The target was a bacterial phosphomevalonate dehydratase large subunit-like domain-containing protein.

Target sequence: MIRRSDMVILGSPHFSLAEFERLAPLVAGRRAHPRVKFLITSSRLMKEAAHEAGVLAPIVDFGARITLDTCILASPMLPAEIKTLMTNSAKYAYYAPSLLGSRVTFGSLADCVRSAIEGRVVRDDSIWQPTV

Starting nanobody, numbered sequentially along its chain: QVQLQESGGGLVQAGGSLRLSCAASERLDLLINMGWFRQAPGREREFLAQINLFFDGTYYAESVKDRTTISRDNAKNTVYLEMNNLNADDTGIYFCAASDSLGFLPELGYAYWGQGTQVTVSS

Here is the predicted structure of the unmutated complex.
């Protein structure tokens, strides 16, 4: 079964410089599916640090956008056509269904990137099955 | 640091049209919202129009919505304001502004401002 993902959202509460540095090589030279909205929430300080480190360009080229100091869970600005979300944030995965009315899939950063590229939910389930 | 430069102002006849440009020093994909404001002499700055660069939504002040269009050209890092059927009340300094945040009302939360361009409507 193919499950669509209309949006990927990262950074709850704020995407750090280290997180930008992990994301950049995963997206470099790649493009998000045209229908996927890829949003990163962060602080001005962290965004400026990522810009100075040279890691924002591949992220923005991928199709991601960075918004500052915004709680998307409280925002009325999400278009009605955004029905499904994917995130690596447990906070968004827990609260978004009730607050936004969205269907949410929780996954790793790599899963979020791959899903954004393909325009559908793709998960590496090996990450979610820890060994004892 | 985003710098904004407005152009296209000047003298316009009543009933005429204007088309202003706002060139950004950075890619528009580093921004979330861009908007236009104006200030007439002795008056407070007035919001005119906003474009959300992520969702492509537009928002207009009620007083001008029927004759105003905001648009963009990503290749030129430029946002435009077109306004038709000008009258003397449209005289003022027109400012471009930009925001890198969602979740603000159109009249709040703009972090970057241009220097402004004068528009004068003659009768």
């Amino acid at each position: 079964m193919i499950r669509r993902s209309d949006m990927v959202i990262l950074g709850s509460p704020h995407f750090s410089l280290a997180e930008f540095e992990r994301l950049a090589p995963l997206v470099a030279g790649r493009r998000a599916h045209p229908r996927v909205k890829f949003l990163i929430t962060s602080s001005r300080l962290m965004k400026e640090a990522a810009h100075e480190a040279g890691v924002l360009a591949p992220i923005v080229d991928f199709g991601a956008r960075i918004t500052l100091d915004t709680c998307i869970l409280a925002s009325p600005m999400l278009p009605a056509e955004i029905k499904t979300l994917m995130t690596n944030s447990a906070k968004y995965a827990y609260y978004a269904p009730s607050l936004l009315g969205s269907r949410v899939t929780f996954g790793s950063l790599a899963d979020c990137v791959r899903s954004a590229i393909e325009g559908r939910v793709v998960r590496d389930d090996s990450i979610w099955q820890p060994t004892v | 640091q985003v710098q904004l430069q407005e152009s296209g102002g000047g003298l316009v006849q009543a009933g005429g049209s204007l088309r202003l440009s706002c060139a950004a020093s950075e890619r528009l994909d580093l921004l979330i919202n861009m908007g236009w404001f104006r200030q007439a002499p002795g008056r407070e700055r007035e919001f005119l129009a906003q474009i959300n660069l992520f969702f492509d939504g537009t928002y207009y002040a009620e007083s001008v919505k029927d004759r105003t269009t905001i648009s963009r050209d990503n290749a030129k890092n430029t946002v435009y304001l077109e306004m038709n059927n000008l009258n003397a009340d449209d005289t003022g300094i027109y400012f471009c502004a930009a925001s890198d945040s969602l979740g603000f009302l159109p009249e709040l939360g703009y972090a970057y401002w241009g220097q402004g361009t004068q528009v004068t409507v003659s009768s």

All structures and effects on binding described here were computed predictions, presumably reasonable but not measured.

## Round 1: D100E

The binder's Asp100, in CDR3, formed salt bridges with target Arg44 and Lys47 and lay against Leu68, their backbones hydrogen-bonded. In the D100E variant, the predicted hold on the target was far stronger, and it became the current lead. Glu100 kept the same partners, while binder Phe54 gained contact with target Met7. The longer side chain may have reached the positive charges more comfortably, although the contacts alone did not explain so large a gain.

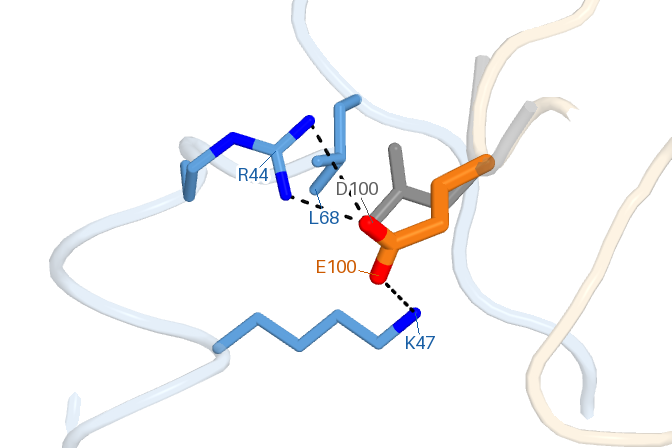
D100E beside target Arg44, Lys47 and Leu68, with the old side chain gray, the new one orange and target residues blue. Dashes in these pictures mark polar contacts in a single prediction; the text goes by what most predictions agree on, which may be fewer bonds.

## Round 2: E100D+G109E

These CDR3 mutations shortened Glu100, the partner of target Arg44, Lys47 and Leu68, and replaced Gly109, which had no lasting contact. Against the target, the pair made for a far worse predicted binder than the current lead. Asp100 kept those partners and Glu109 found none, while contacts with target Met7 and Ile66 lapsed. Given round 1, the reversion was the likely cause.

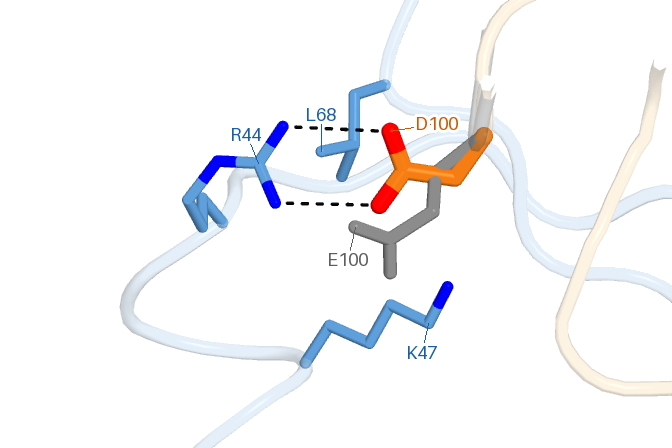
E100D beside target Arg44, Lys47 and Leu68.

## Round 3: L108S

Leu108, in CDR3, did not consistently touch the target. With L108S, the binder was expected to bind about as before, and the mutation was not kept. Ser108 also stayed clear, which probably explained the tolerance.

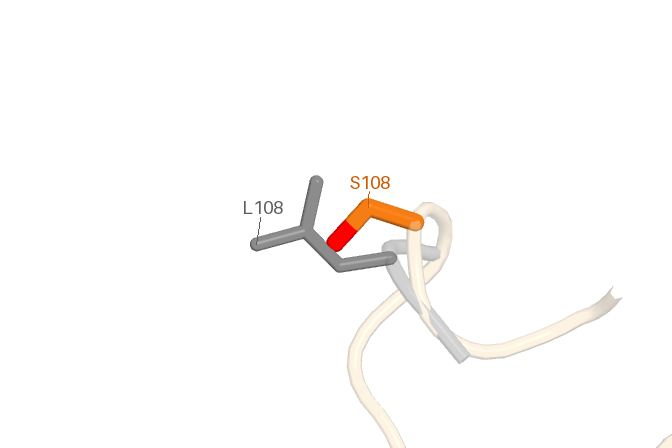
L108S, with no target residue near enough to be drawn.

## Round 4: L102Y

Leu102, in CDR3, rested against target Leu39 and Thr67, with a backbone hydrogen bond to the latter. Once the binder acquired L102Y, the modelled complex was less stable. Tyr102 held on to target Thr67 but left Leu39, spreading over Thr70, Ile72, Ser75 and Met77 and hydrogen-bonding to the Met77 and Leu78 backbones. This broader contact apparently could not replace the fit of the smaller leucine.

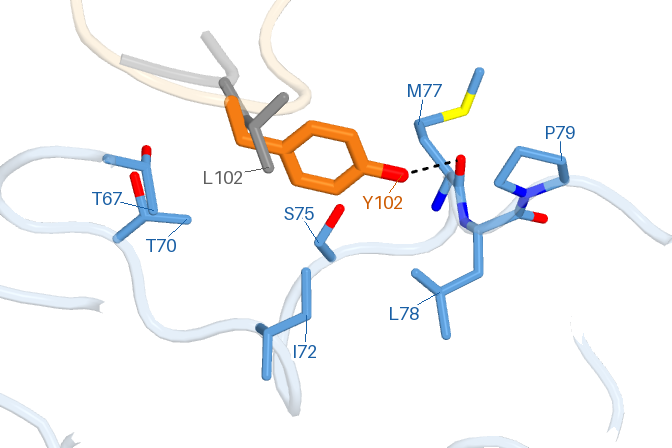
L102Y beside target Thr67, Thr70, Ile72, Ser75, Met77 and Leu78.

## Round 5: F54W

Phe54, in CDR2, nestled among target Met7, Lys37, Phe38, Leu39 and Arg65. The F54W variant was predicted to associate less readily than the current lead. Trp54 lost Met7, Phe38 and a backbone hydrogen bond to Lys37, suggesting that the larger ring could not seat fully in this patch of the target.

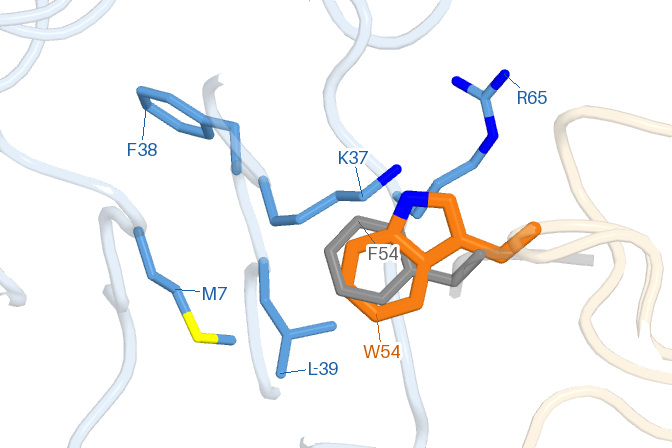
F54W among target Met7, Lys37, Phe38, Leu39 and Arg65.

## Round 6: D29W

Asp29, in CDR1, lay against target Val60 and Arg65 and formed a salt bridge with the arginine. In the D29W variant, the computed hold on the target was weaker. Trp29 touched the same residues but carried no charge, so the missing salt bridge was a plausible cause.

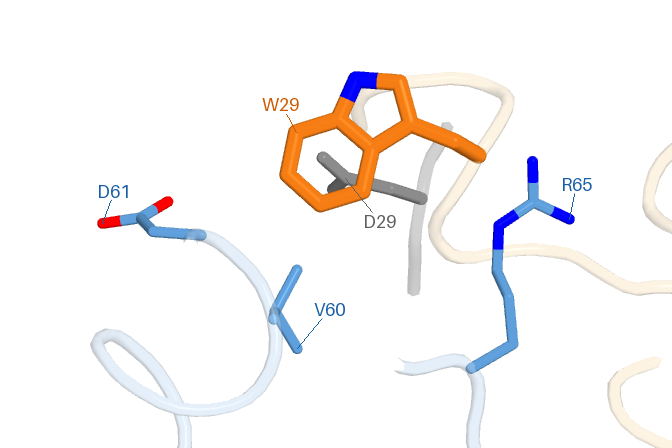
D29W beside target Val60, Asp61 and Arg65.

## Round 7: I32E

Ile32, in CDR1, leaned on a target strand at Ile66 and Thr67. I32E made for a far worse predicted binder. The variant could not be placed reliably on the target, leaving its contacts unknown. Burying a charge where a hydrophobic side chain had been was probably costly.

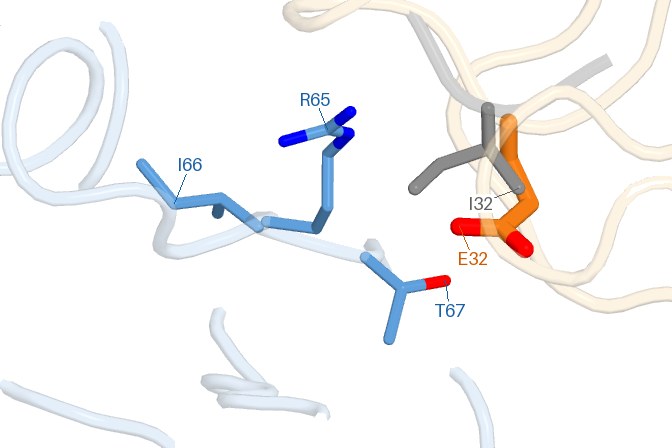
I32E with target Arg65, Ile66 and Thr67.

## Round 8: D29S+F55N

Binder Asp29 paired with target Arg65, while Phe55, in CDR2, covered target Lys37, Leu78 and Pro79. With D29S+F55N, the binder was expected to bind far less avidly. Ser29 touched Arg65 without a salt bridge, and Asn55 traded the ring's packing for a hydrogen bond to the backbone of target Met77. Either loss could have mattered, and the round did not separate them.

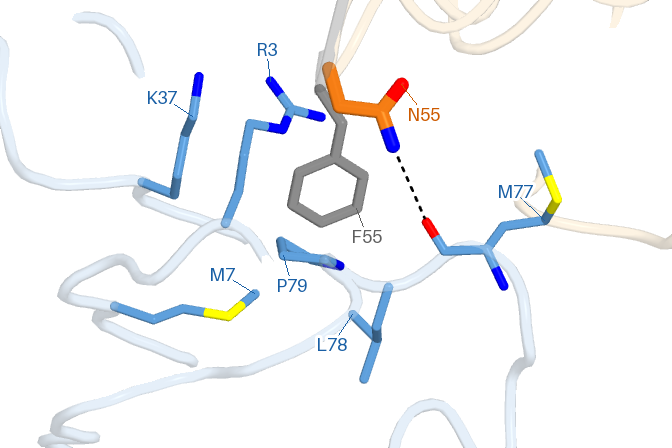
F55N near target Lys37, Met77, Leu78 and Pro79.

## Round 9: D29Y

Tyrosine next replaced binder Asp29, the neighbor of target Val60 and charge partner of Arg65. Once the binder acquired D29Y, the modelled complex was far less stable. Tyr29 kept the packing and gained a backbone hydrogen bond to Arg65, but the salt bridge vanished. Binder Arg27 and Leu30 also lost their bonds to target Asp61 and Lys47, respectively. This wider disturbance of CDR1 may explain why tyrosine cost more than tryptophan.

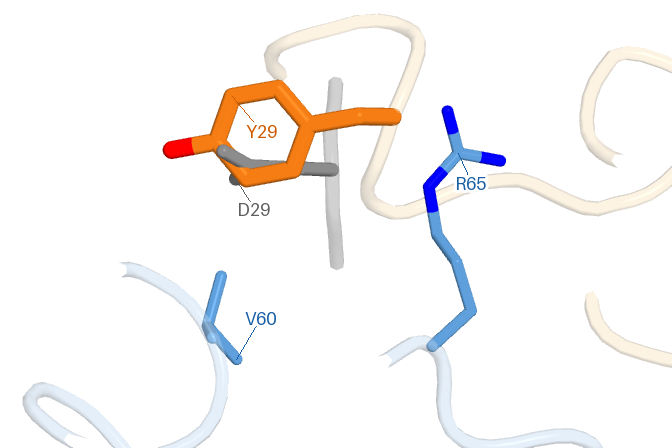
D29Y beside target Val60 and Arg65.

## Round 10: L31F+S101G

Leu31, in CDR1, had no regular target partner, whereas Ser101, in CDR3, hydrogen-bonded to target Thr70 and the Leu68 backbone. The L31F+S101G variant was predicted to associate less readily than the current lead. Phe31 only grazed target Arg65, and Gly101 scarcely reached Thr67 and Asp69. Losing the bond to Leu68 or loosening the loop with glycine could have been responsible, but neither mutation was tried alone.

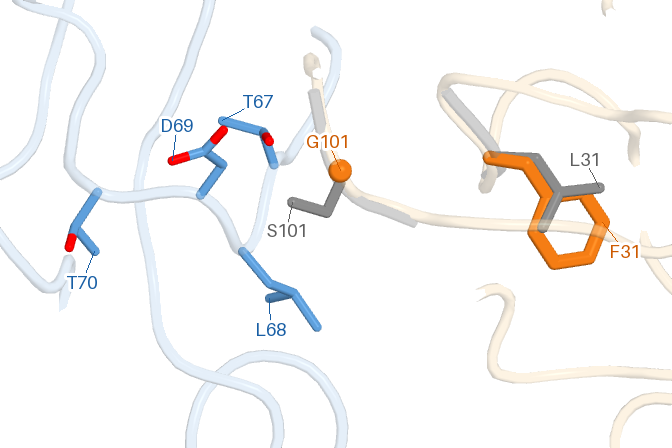
L31F+S101G with target Thr67, Leu68, Asp69 and Thr70.

## Round 11: I32A

This mutation trimmed binder Ile32, which sat against target Ile66 and Thr67. In the I32A variant, the predicted hold on the target was far weaker. Ala32 merely brushed Thr67, and binder Phe54 lost its backbone hydrogen bond to target Lys37. Together with I32E, this suggested a need for hydrophobic bulk here.

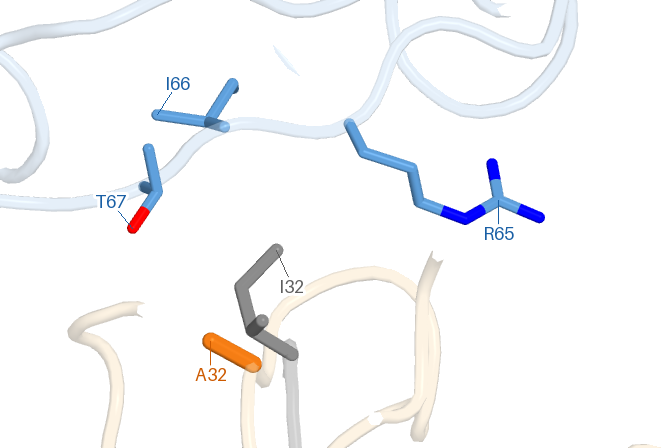
I32A beside target Arg65, Ile66 and Thr67.

## Round 12: D29N+E100R

Binder Asp29 formed a salt bridge with target Arg65, as Glu100 did with target Arg44 and Lys47. D29N+E100R made for a far worse predicted binder. No dependable arrangement of the complex emerged. Arg100 would have faced like charges and Asn29 could not form a salt bridge, so both may have contributed.

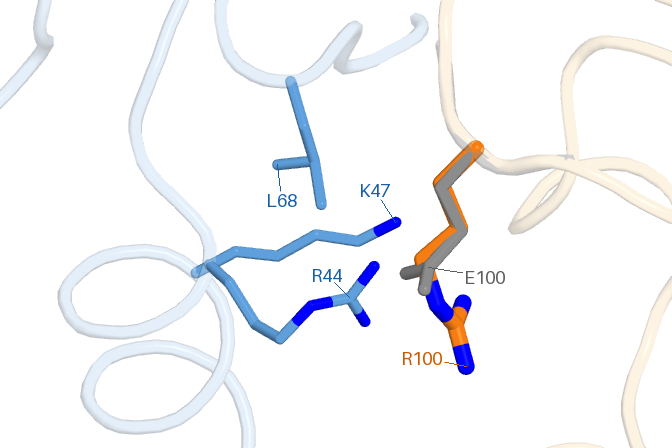
E100R laid onto the earlier design's pose, beside target Arg44, Lys47 and Leu68.

## Round 13: L30Y+G57R

Leu30, in CDR1, made a backbone hydrogen bond to target Lys47, while Gly57, in CDR2, had no persistent contact. With L30Y+G57R, the binder was expected to bind more avidly, and both mutations joined D100E in the current lead. Tyr30 kept the bond and settled against the target's helical residues His51 and Val60. Arg57 reached a target loop, lying on Pro79 and forming a salt bridge with Glu81. Either extension of the interface could have supplied the gain.

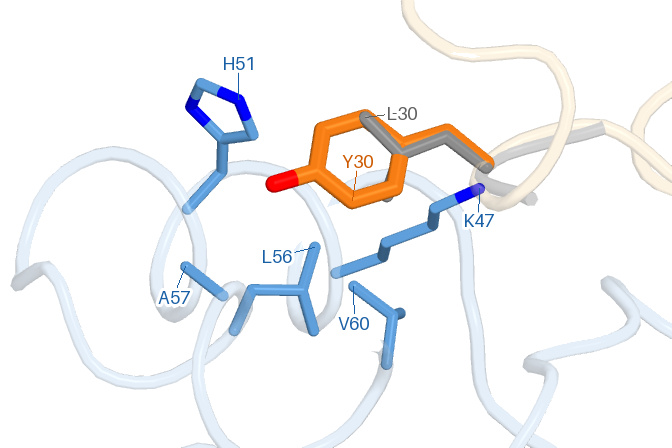
L30Y beside target Lys47, His51, Leu56, Ala57 and Val60.

## Round 14: I32L+P106K

Binder Ile32 still touched target Ile66 and Thr67, and Pro106, in CDR3, lay outside the interface. Once the binder acquired I32L+P106K, the modelled complex was about as stable as before, and the current lead stood. Leu32 shifted onto target Arg65 and Thr67, probably preserving enough packing, while Lys106 found no steady partner.

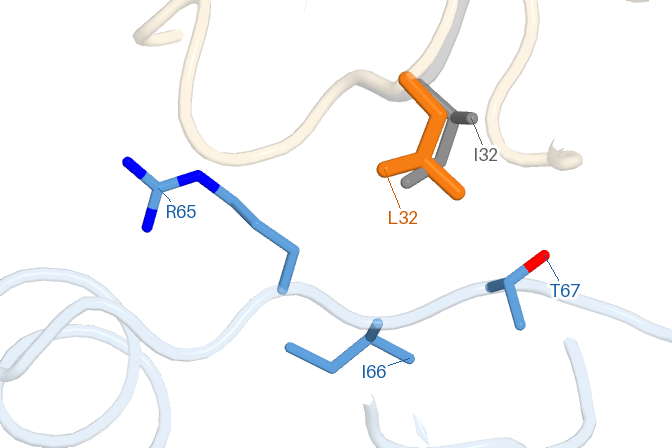
I32L beside target Arg65, Ile66 and Thr67.

## Round 15: I32L

Binder Ile32, against target Ile66 and Thr67, was then mutated alone. The I32L variant was predicted to associate about as readily as the current lead and was not kept. Leu32 again met target Arg65 and Thr67, implying that size and hydrophobicity mattered more than the position of the branch.

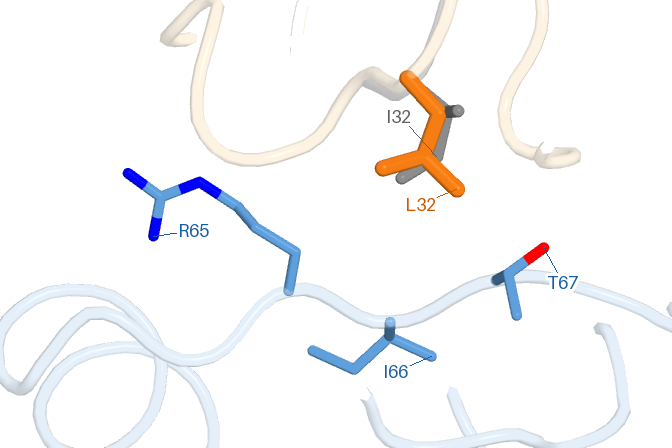
I32L alone, with target Arg65, Ile66 and Thr67.

## The resulting design

The best design, D100E+L30Y+G57R, was predicted to bind far better than the starting nanobody.

Its sequence: QVQLQESGGGLVQAGGSLRLSCAASERLDYLINMGWFRQAPGREREFLAQINLFFDRTYYAESVKDRTTISRDNAKNTVYLEMNNLNADDTGIYFCAASESLGFLPELGYAYWGQGTQVTVSS

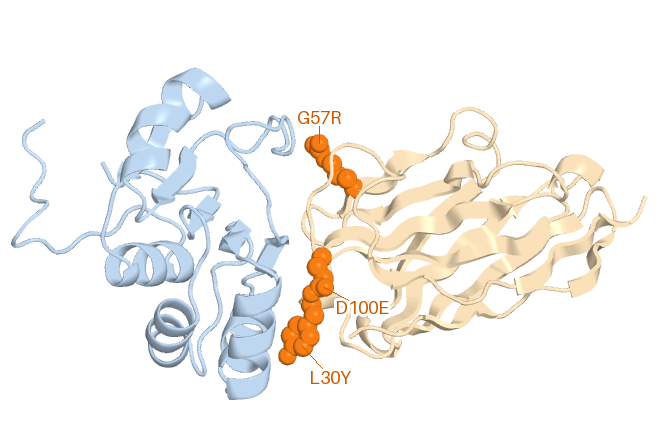
The whole final complex, with the target pale blue, the binder pale orange and the side chains changed by D100E+L30Y+G57R as orange spheres.

The predictions favored acidic binder residues opposite the target's basic ones: glutamate rather than aspartate at 100 for Arg44 and Lys47, and aspartate at 29 for Arg65. Against the target's strands they favored well-fitted hydrophobic side chains: isoleucine or leucine at 32, phenylalanine at 54 and leucine at 102. The binder's Tyr30 and Arg57 were favored as a pair, while support for keeping Phe55 and Ser101 came only from combined mutations. The predictions argued against bulky aromatics at 29, larger rings at 54 or 102, a small or acidic residue at 32 and, less certainly, a positive charge at 100.